# Self-Test: Designing a Nanobody Against a Core-Binding Domain

The target is a core-binding (CB) domain-containing protein from Gammaproteobacteria, and the stretch used here may be only one domain of it. Domains of this family are best known from tyrosine recombinases, where they help grip DNA.

Target sequence: MSTSSFLESIRHILRTKHYSIQTEKAYLLWIKRFIIFNQKRHPKDMGEEEASNYLTYLAVNRNVTSSTQNLALCAIVFMYKHVCERELIPS

The site is mostly helical. Leu55, Leu73, Val77 and Tyr80 give it a greasy centre, while Glu48, Ser52, Thr56, Ser66, Gln69 and Asn70 supply polar and charged surroundings. The binder is a nanobody, which meets the target through three loops, CDR1 to CDR3.

Starting binder sequence: QVQLVESGGGLVQVGGSLRLSCVVSGSFFRFSRVGWYRQAPGKRREMVADINWQGITEYAGSVKGRFTISRDNAKKTSYLQMNNVKPEDTGVYYCRLSLLSEYWGQGTQVTVSS

Binder residues are counted straight along the chain, not by an antibody scheme. At the start, CDR1 contributes Phe28 and Phe31, CDR2 contributes Trp53, and CDR3 contributes Leu99, Leu100 and Tyr103. Every structure and outcome below is a computed estimate, and only experiments could confirm it. Each round tests its changes on the reference, the best design so far.

## Round 1

Q: Consider leucine in place of Phe31 together with phenylalanine in place of Leu100. Does the pair raise, lower, or preserve predicted binding to the target?

A: Lowers it, by a large predicted margin, so the reference stays. In the reference, Phe31 in CDR1 lies against the target's Ser52, Leu55 and Thr56, while Leu100 in CDR3 sits among Gly47, Glu48, Val77 and Tyr80. The double variant has no reliable predicted placement, so its contacts can't be read. Nor can the blame be divided between the two changes.

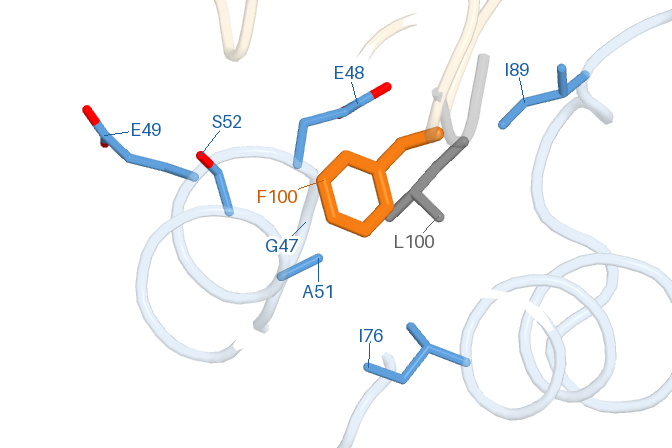
Phenylalanine in place of Leu100, new side chain orange over the old one in gray, laid onto the earlier design's pose, with target residues including Gly47, Glu48 and Ile76 in blue. Dashes in these pictures mark polar contacts in a single prediction; a bond that most other predictions lack is treated as absent in the text.

## Round 2

Q: Is glycine in place of Trp53 something I'd regret ordering, going by predicted binding?

A: Probably; predicted binding gets much worse, and the reference is kept. Trp53, in CDR2, rests on the target's Ser66, Gln69 and Asn70 and hydrogen-bonds to Asn70. Glycine has no side chain to do either job, which likely explains the drop, although the model offers no trustworthy pose to check.

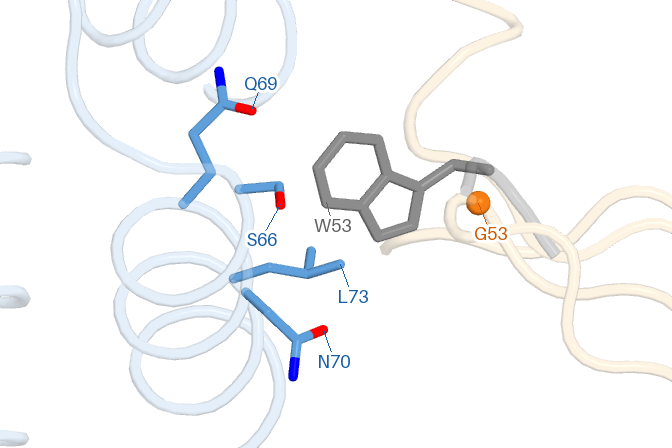
Glycine in place of Trp53, with the target's Ser66, Gln69, Asn70 and Leu73.

## Round 3

Q: Does asparagine in place of Trp53 reduce the binder's predicted affinity for the target?

A: No, predicted affinity seems steady, and the reference remains as it was. Asparagine gives up the broad packing of tryptophan but keeps the hydrogen bond to the target's Asn70. Elsewhere, the backbone of Leu100 gains a hydrogen bond to Glu48, while Ser27 loses its bond to Glu49, and Phe31 and Leu99 each lose a packing contact. A polar side chain that still bonds to Asn70 may be enough to hold this position.

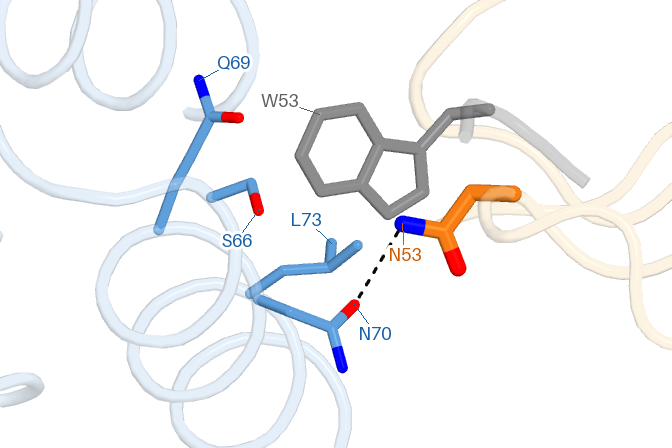
Asparagine in place of Trp53, with the target's Ser66, Gln69, Asn70 and Leu73.

## Round 4

Q: Are aspartate in place of Ser98 and valine in place of Leu100, made together, expected to increase the affinity of the binder for the target?

A: No; a large decrease is expected, and neither change is carried forward. In the reference, Ser98 touches the target's Ile89, and Leu100 fills its place among Gly47, Glu48, Val77 and Tyr80. Aspartate would put a charge near a greasy isoleucine, and valine is smaller than leucine. Either could hurt, but the pair was tested only as a pair, and no dependable pose emerges.

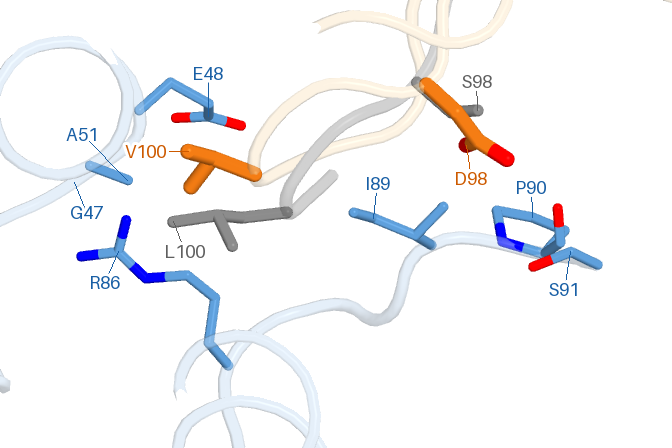
Valine in place of Leu100 and aspartate in place of Ser98, laid onto the earlier design's pose, with target residues including Gly47, Glu48 and Ile89.

## Round 5

Q: Would swapping the reference for the variant with phenylalanine in place of Arg96 improve our predicted hit against the target?

A: No, a setback, and a large one by prediction; the reference stands. Arg96 is in CDR3 and only grazes the target's Ile89. So slight a contact doesn't explain so heavy a loss, and the variant's own pose is too uncertain to help.

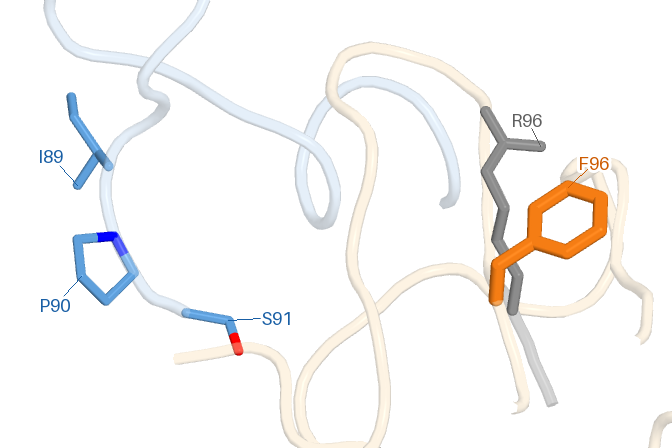
Phenylalanine in place of Arg96, with the target's Ile89, Pro90 and Ser91.

## Round 6

Q: Is the variant with leucine in place of Phe28 an improvement over the reference for predicted binding to the target?

A: No, it's a step backward, with much weaker binding predicted, and the reference is unchanged. Phe28, in CDR1, lies against the target's Glu48. Leucine is also greasy but has no aromatic ring, so the ring may matter here. The model finds no firm placement for the variant.

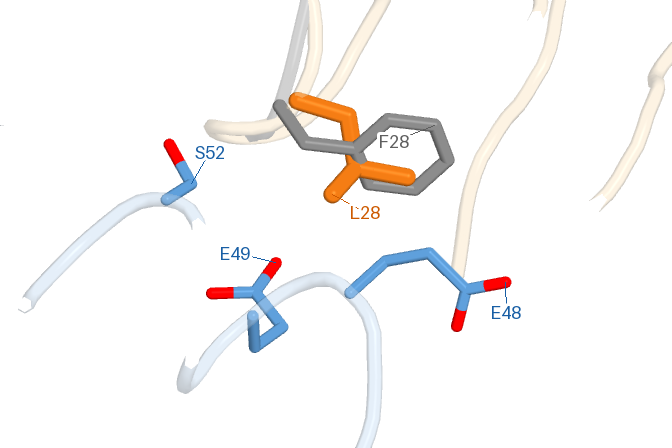
Leucine in place of Phe28, with the target's Glu48, Glu49 and Ser52.

## Round 7

Q: Consider leucine in place of Phe31, this time alone. Does it raise, lower, or preserve predicted binding to the target?

A: Lowers it, again by a wide predicted margin, so Phe31 stays in the reference. This isolates half of the first round: the change at position 31 is damaging by itself, while the effect of phenylalanine at position 100 remains unknown. Phe31 covers the target's Ser52, Leu55 and Thr56, and leucine probably lacks the aromatic surface to replace it. No reliable pose is available.

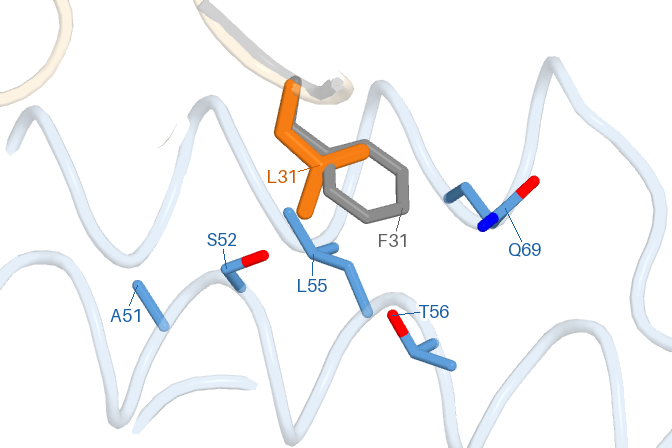
Leucine in place of Phe31, laid onto the earlier design's pose, with the target's Ala51, Ser52, Leu55, Thr56 and Gln69.

## Round 8

Q: Are arginine in place of Ser98 and isoleucine in place of Leu99 a pair I'd regret ordering, on predicted binding?

A: Probably; predicted binding gets far worse, and the reference is retained. Ser98 touches the target's Ile89, and its neighbour Leu99 packs against Glu48 and Leu73. Arginine is much larger than serine and carries a charge, which may not suit the spot beside Ile89. The isoleucine could be at fault instead; the round can't separate them, and the pose is unresolved.

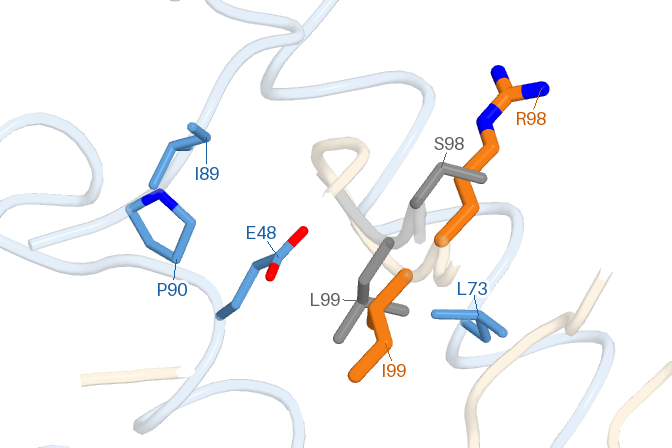
Isoleucine in place of Leu99 and arginine in place of Ser98, with the target's Glu48, Leu73, Ile89 and Pro90.

## Round 9

Q: Do threonine in place of Ser101 and phenylalanine in place of Tyr103 together reduce the binder's predicted affinity for the target?

A: Yes, predicted affinity seems to fall sharply, and the reference holds. Both CDR3 residues engage the target's Glu48: Ser101 through a backbone hydrogen bond, Tyr103 through a hydrogen bond and packing. Phenylalanine has no hydroxyl, so it can't make the tyrosine's hydrogen bond, a likely part of the loss. The threonine's share is unknown, as is the variant's true placement.

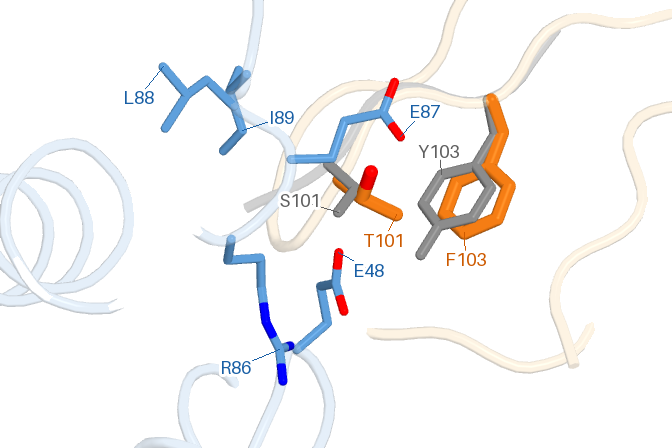
Threonine in place of Ser101 and phenylalanine in place of Tyr103, laid onto the earlier design's pose, with target residues including Glu48, Arg86 and Ile89.

## Round 10

Q: Is histidine in place of Ser27 expected to increase the affinity of the binder for the target?

A: No; a large decrease is expected, and Ser27 is kept. This CDR1 serine hydrogen-bonds to the target's Glu49. Histidine can also form hydrogen bonds, so its greater bulk may be the difficulty, but without a dependable pose that is only a guess.

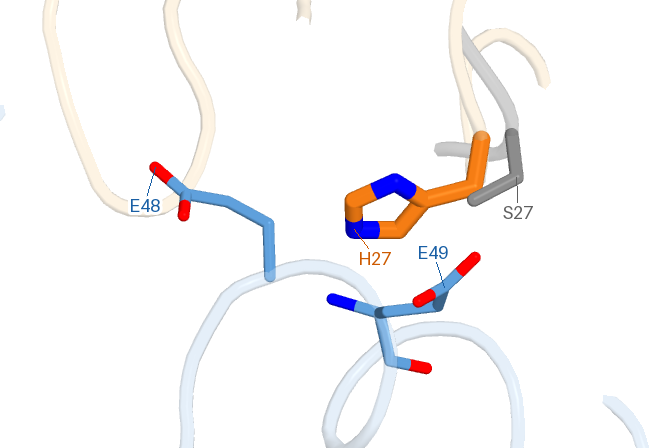
Histidine in place of Ser27, laid onto the earlier design's pose, with the target's Glu48 and Glu49.

## Round 11

Q: Would swapping the reference for the variant with aspartate in place of Ser27 and isoleucine in place of Phe28 improve our predicted hit against the target?

A: No, a setback, plain rather than drastic by prediction, and the reference stays. Here the pose can be read. Asp27 loses the hydrogen bond to Glu49 and merely brushes Ser52, while Ile28 still packs on Glu48. The backbone of Leu100 gains a hydrogen bond to Glu48, without rescuing the design. A negative aspartate near two glutamates is probably unwelcome, though the isoleucine may share the blame.

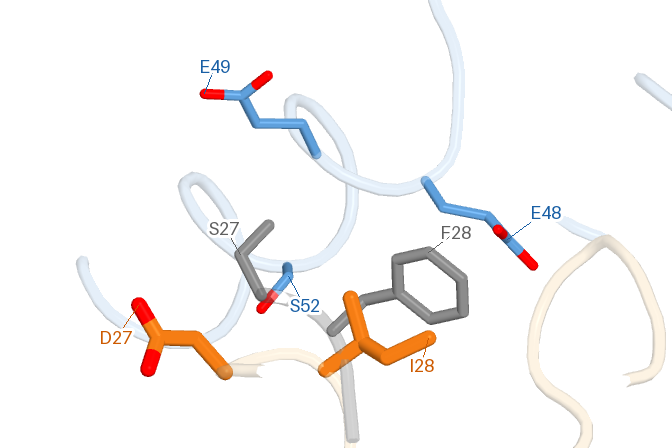
Isoleucine in place of Phe28 and aspartate in place of Ser27, with the target's Glu48, Glu49 and Ser52.

## Round 12

Q: Is the variant with tyrosine in place of Leu100 an improvement over the reference for predicted binding to the target?

A: No, it's a step backward, and a big one by prediction; Leu100 remains. That leucine nestles among the target's Gly47, Glu48, Val77 and Tyr80. Tyrosine is larger and more polar, so it may not fit where leucine does. The pose is too uncertain to show where it goes.

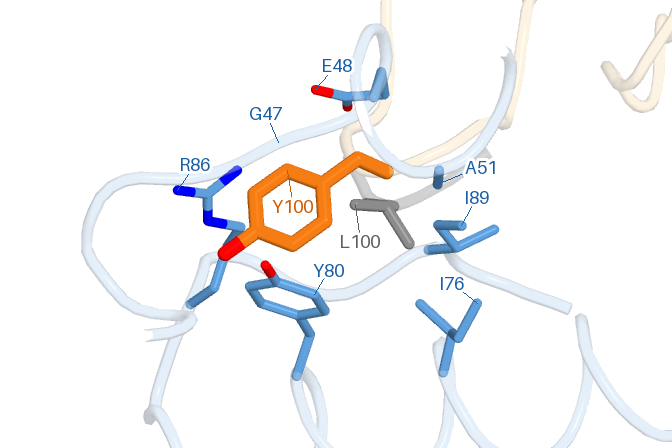
Tyrosine in place of Leu100, laid onto the earlier design's pose, with target residues including Gly47, Glu48, Ile76 and Tyr80.

## Round 13

Q: Consider phenylalanine in place of Leu99. Does it raise, lower, or preserve predicted binding to the target?

A: Raises it, by a clear predicted step, and Phe99 joins the new reference. Leu99 packed on the target's Glu48 and Leu73; Phe99 keeps both and adds Ala51, Leu55 and Val77. The larger aromatic side chain probably covers more of the greasy centre. Nearby, Phe31 trades Thr56 for Leu73, Ser101 gains a hydrogen bond to Glu48, and Tyr103 keeps its bond to Glu48 but loses its packing there.

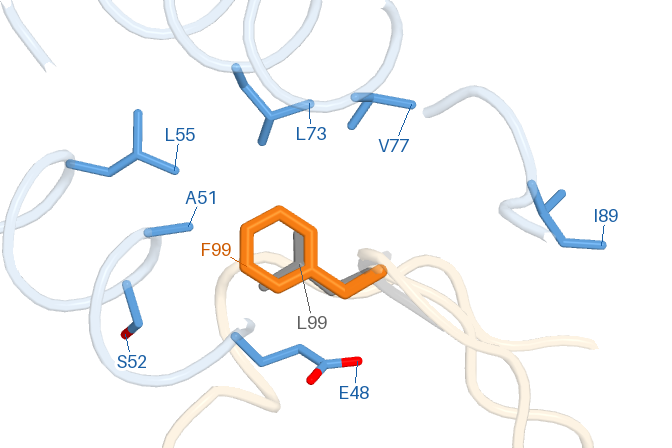
Phenylalanine in place of Leu99, with target residues including Glu48, Ala51, Leu55, Leu73 and Val77.

## Round 14

Q: Is aspartate in place of Tyr103 something I'd regret ordering, judging by predicted binding?

A: Probably; predicted binding gets much worse, and the reference keeps its tyrosine. Tyr103 hydrogen-bonds to the target's Glu48, whereas Asp103 makes no lasting contact. Two negative charges would tend to repel, a likely reason for the loss. Arg96 also lets go of Ile89.

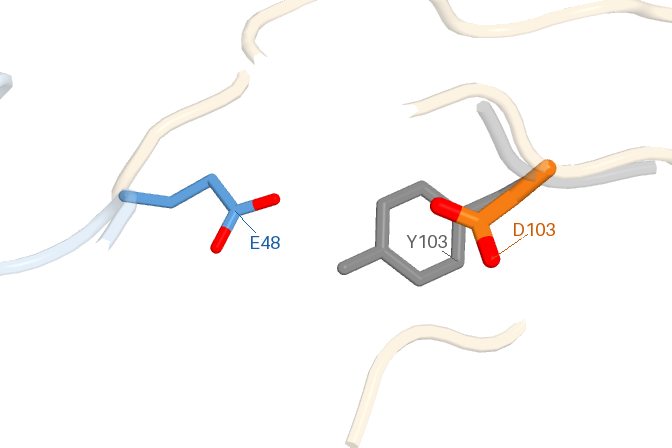
Aspartate in place of Tyr103, with the target's Glu48.

## Round 15

Q: Do valine in place of Phe28 and tyrosine in place of Arg96 together reduce the binder's predicted affinity for the target?

A: Yes, predicted affinity seems to decrease, plainly but not drastically, and the reference is unchanged. Val28 still packs on the target's Glu48, but Tyr96 lacks the steady contact that Arg96 made with Ile89. Phe99 gains Ser52 and Tyr103 regains its packing on Glu48, while Phe31 loses Leu73. With gains and losses mixed, the contacts don't settle which change costs more.

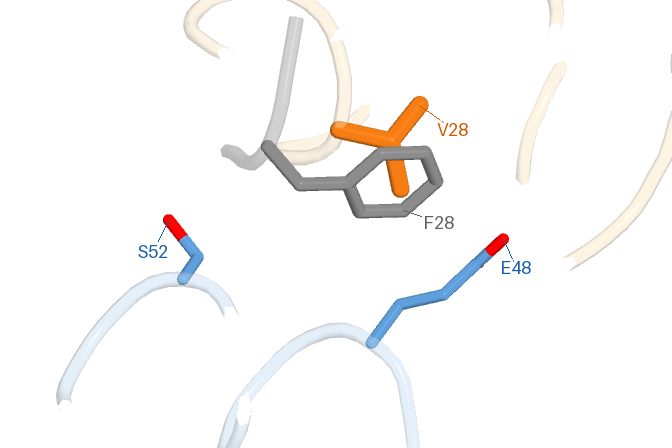
Valine in place of Phe28, with the target's Glu48 and Ser52.

## Round 16

Q: Are glutamine in place of Arg30 and tyrosine in place of Phe31, made together, expected to increase the affinity of the binder for the target?

A: Yes, a clear increase is expected, and both changes enter the new reference. Tyr31 keeps the packing of Phe31 on the target's Ser52, Leu55 and Leu73 and adds hydrogen bonds to Thr56, one of them to its backbone. The added hydroxyl plausibly helps. Gln30 only skims Thr56, where Arg30 had no steady contact, but its share of the gain is untested.

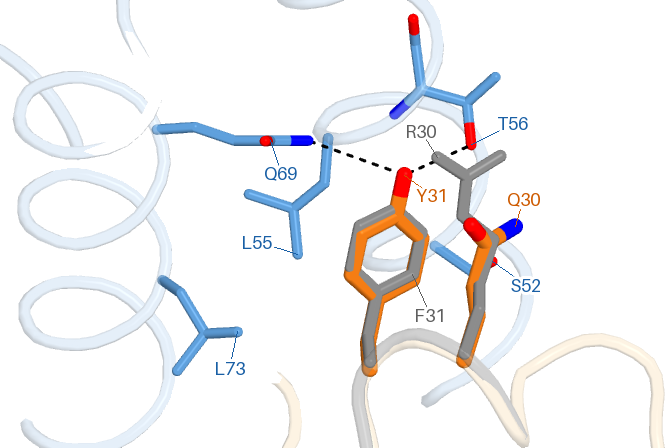
Tyrosine in place of Phe31 and glutamine in place of Arg30, with the target's Ser52, Leu55, Thr56, Gln69 and Leu73.

## Round 17

Q: Would swapping the reference for the variant with leucine in place of Gln30 improve our predicted hit against the target?

A: No, a setback of plain size by prediction, so Gln30 stays. Its light touch on the target's Thr56 disappears with leucine. Replacing a polar side chain with a greasy one may not suit this edge, but so small a contact explains little by itself.

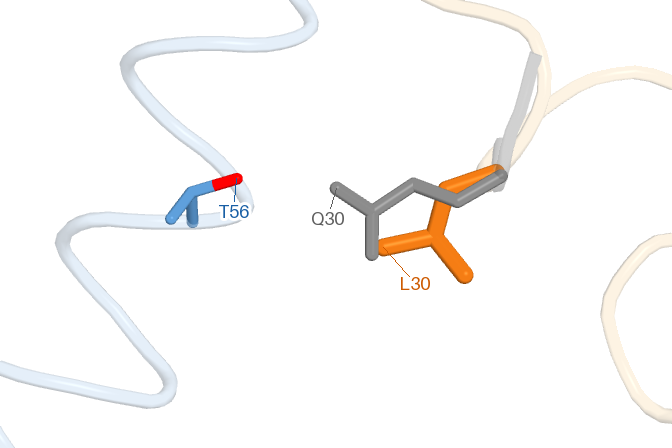
Leucine in place of Gln30, with the target's Thr56.

## Round 18

Q: Is the variant with valine in place of both Tyr31 and Glu102 an improvement over the reference for predicted binding to the target?

A: No, it's a step backward, with a large predicted loss, and the reference stands. Tyr31 packs on the target's Ser52, Leu55 and Leu73 and hydrogen-bonds to Thr56; valine has neither the ring nor the hydroxyl. Glu102, in CDR3, had no steady target contact, yet its part can't be ruled out. The pose is not reliable.

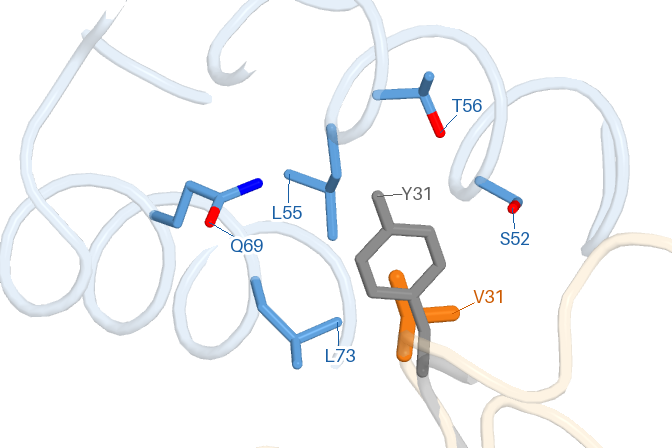
Valine in place of Tyr31, with the target's Ser52, Leu55, Thr56, Gln69 and Leu73.

## What this target wants from a binder

The best design overall is the reference from round 16, carrying Phe99, Gln30 and Tyr31. It is predicted to bind far better than the start.

Final binder sequence: QVQLVESGGGLVQVGGSLRLSCVVSGSFFQYSRVGWYRQAPGKRREMVADINWQGITEYAGSVKGRFTISRDNAKKTSYLQMNNVKPEDTGVYYCRLSFLSEYWGQGTQVTVSS

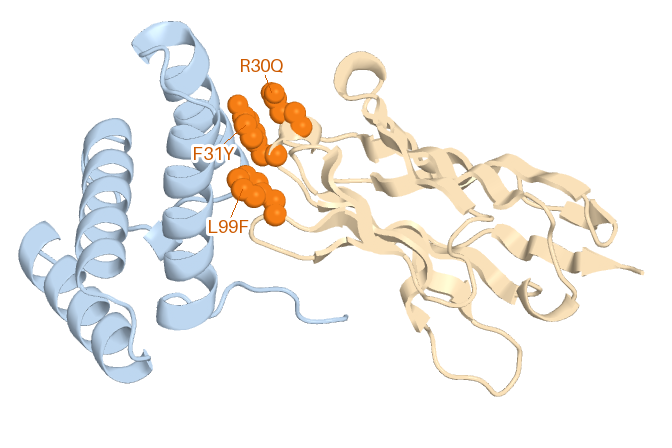
The whole final complex, target pale blue and binder pale orange, with the side chains that differ from the start as orange spheres.

The predictions favor an aromatic residue at position 31, over the target's Ser52, Leu55 and Leu73. Leucine alone fails there, and tyrosine looks best, though it arrived with Gln30. At position 99 they favor phenylalanine, which spreads across the greasy centre and is the one gain traced to a single change. Position 100 seems to want leucine: tyrosine alone fails, and valine and phenylalanine fail in company.

Around Glu48, the predictions favor Phe28 and Tyr103. Every replacement tried at either position does worse, though some were paired with other changes. An acidic side chain facing this glutamate is best avoided. At position 53, tryptophan and asparagine come out level, and both bond to Asn70; glycine, which cannot do so through a side chain, is to be avoided.

Smaller contacts deserve caution too. Histidine at position 27, phenylalanine at 96 and leucine at 30 each lower predicted binding alone, for reasons the contacts explain only partly. Charged replacements for Ser98 also fare badly, but always alongside a second change, so that lesson stays tentative.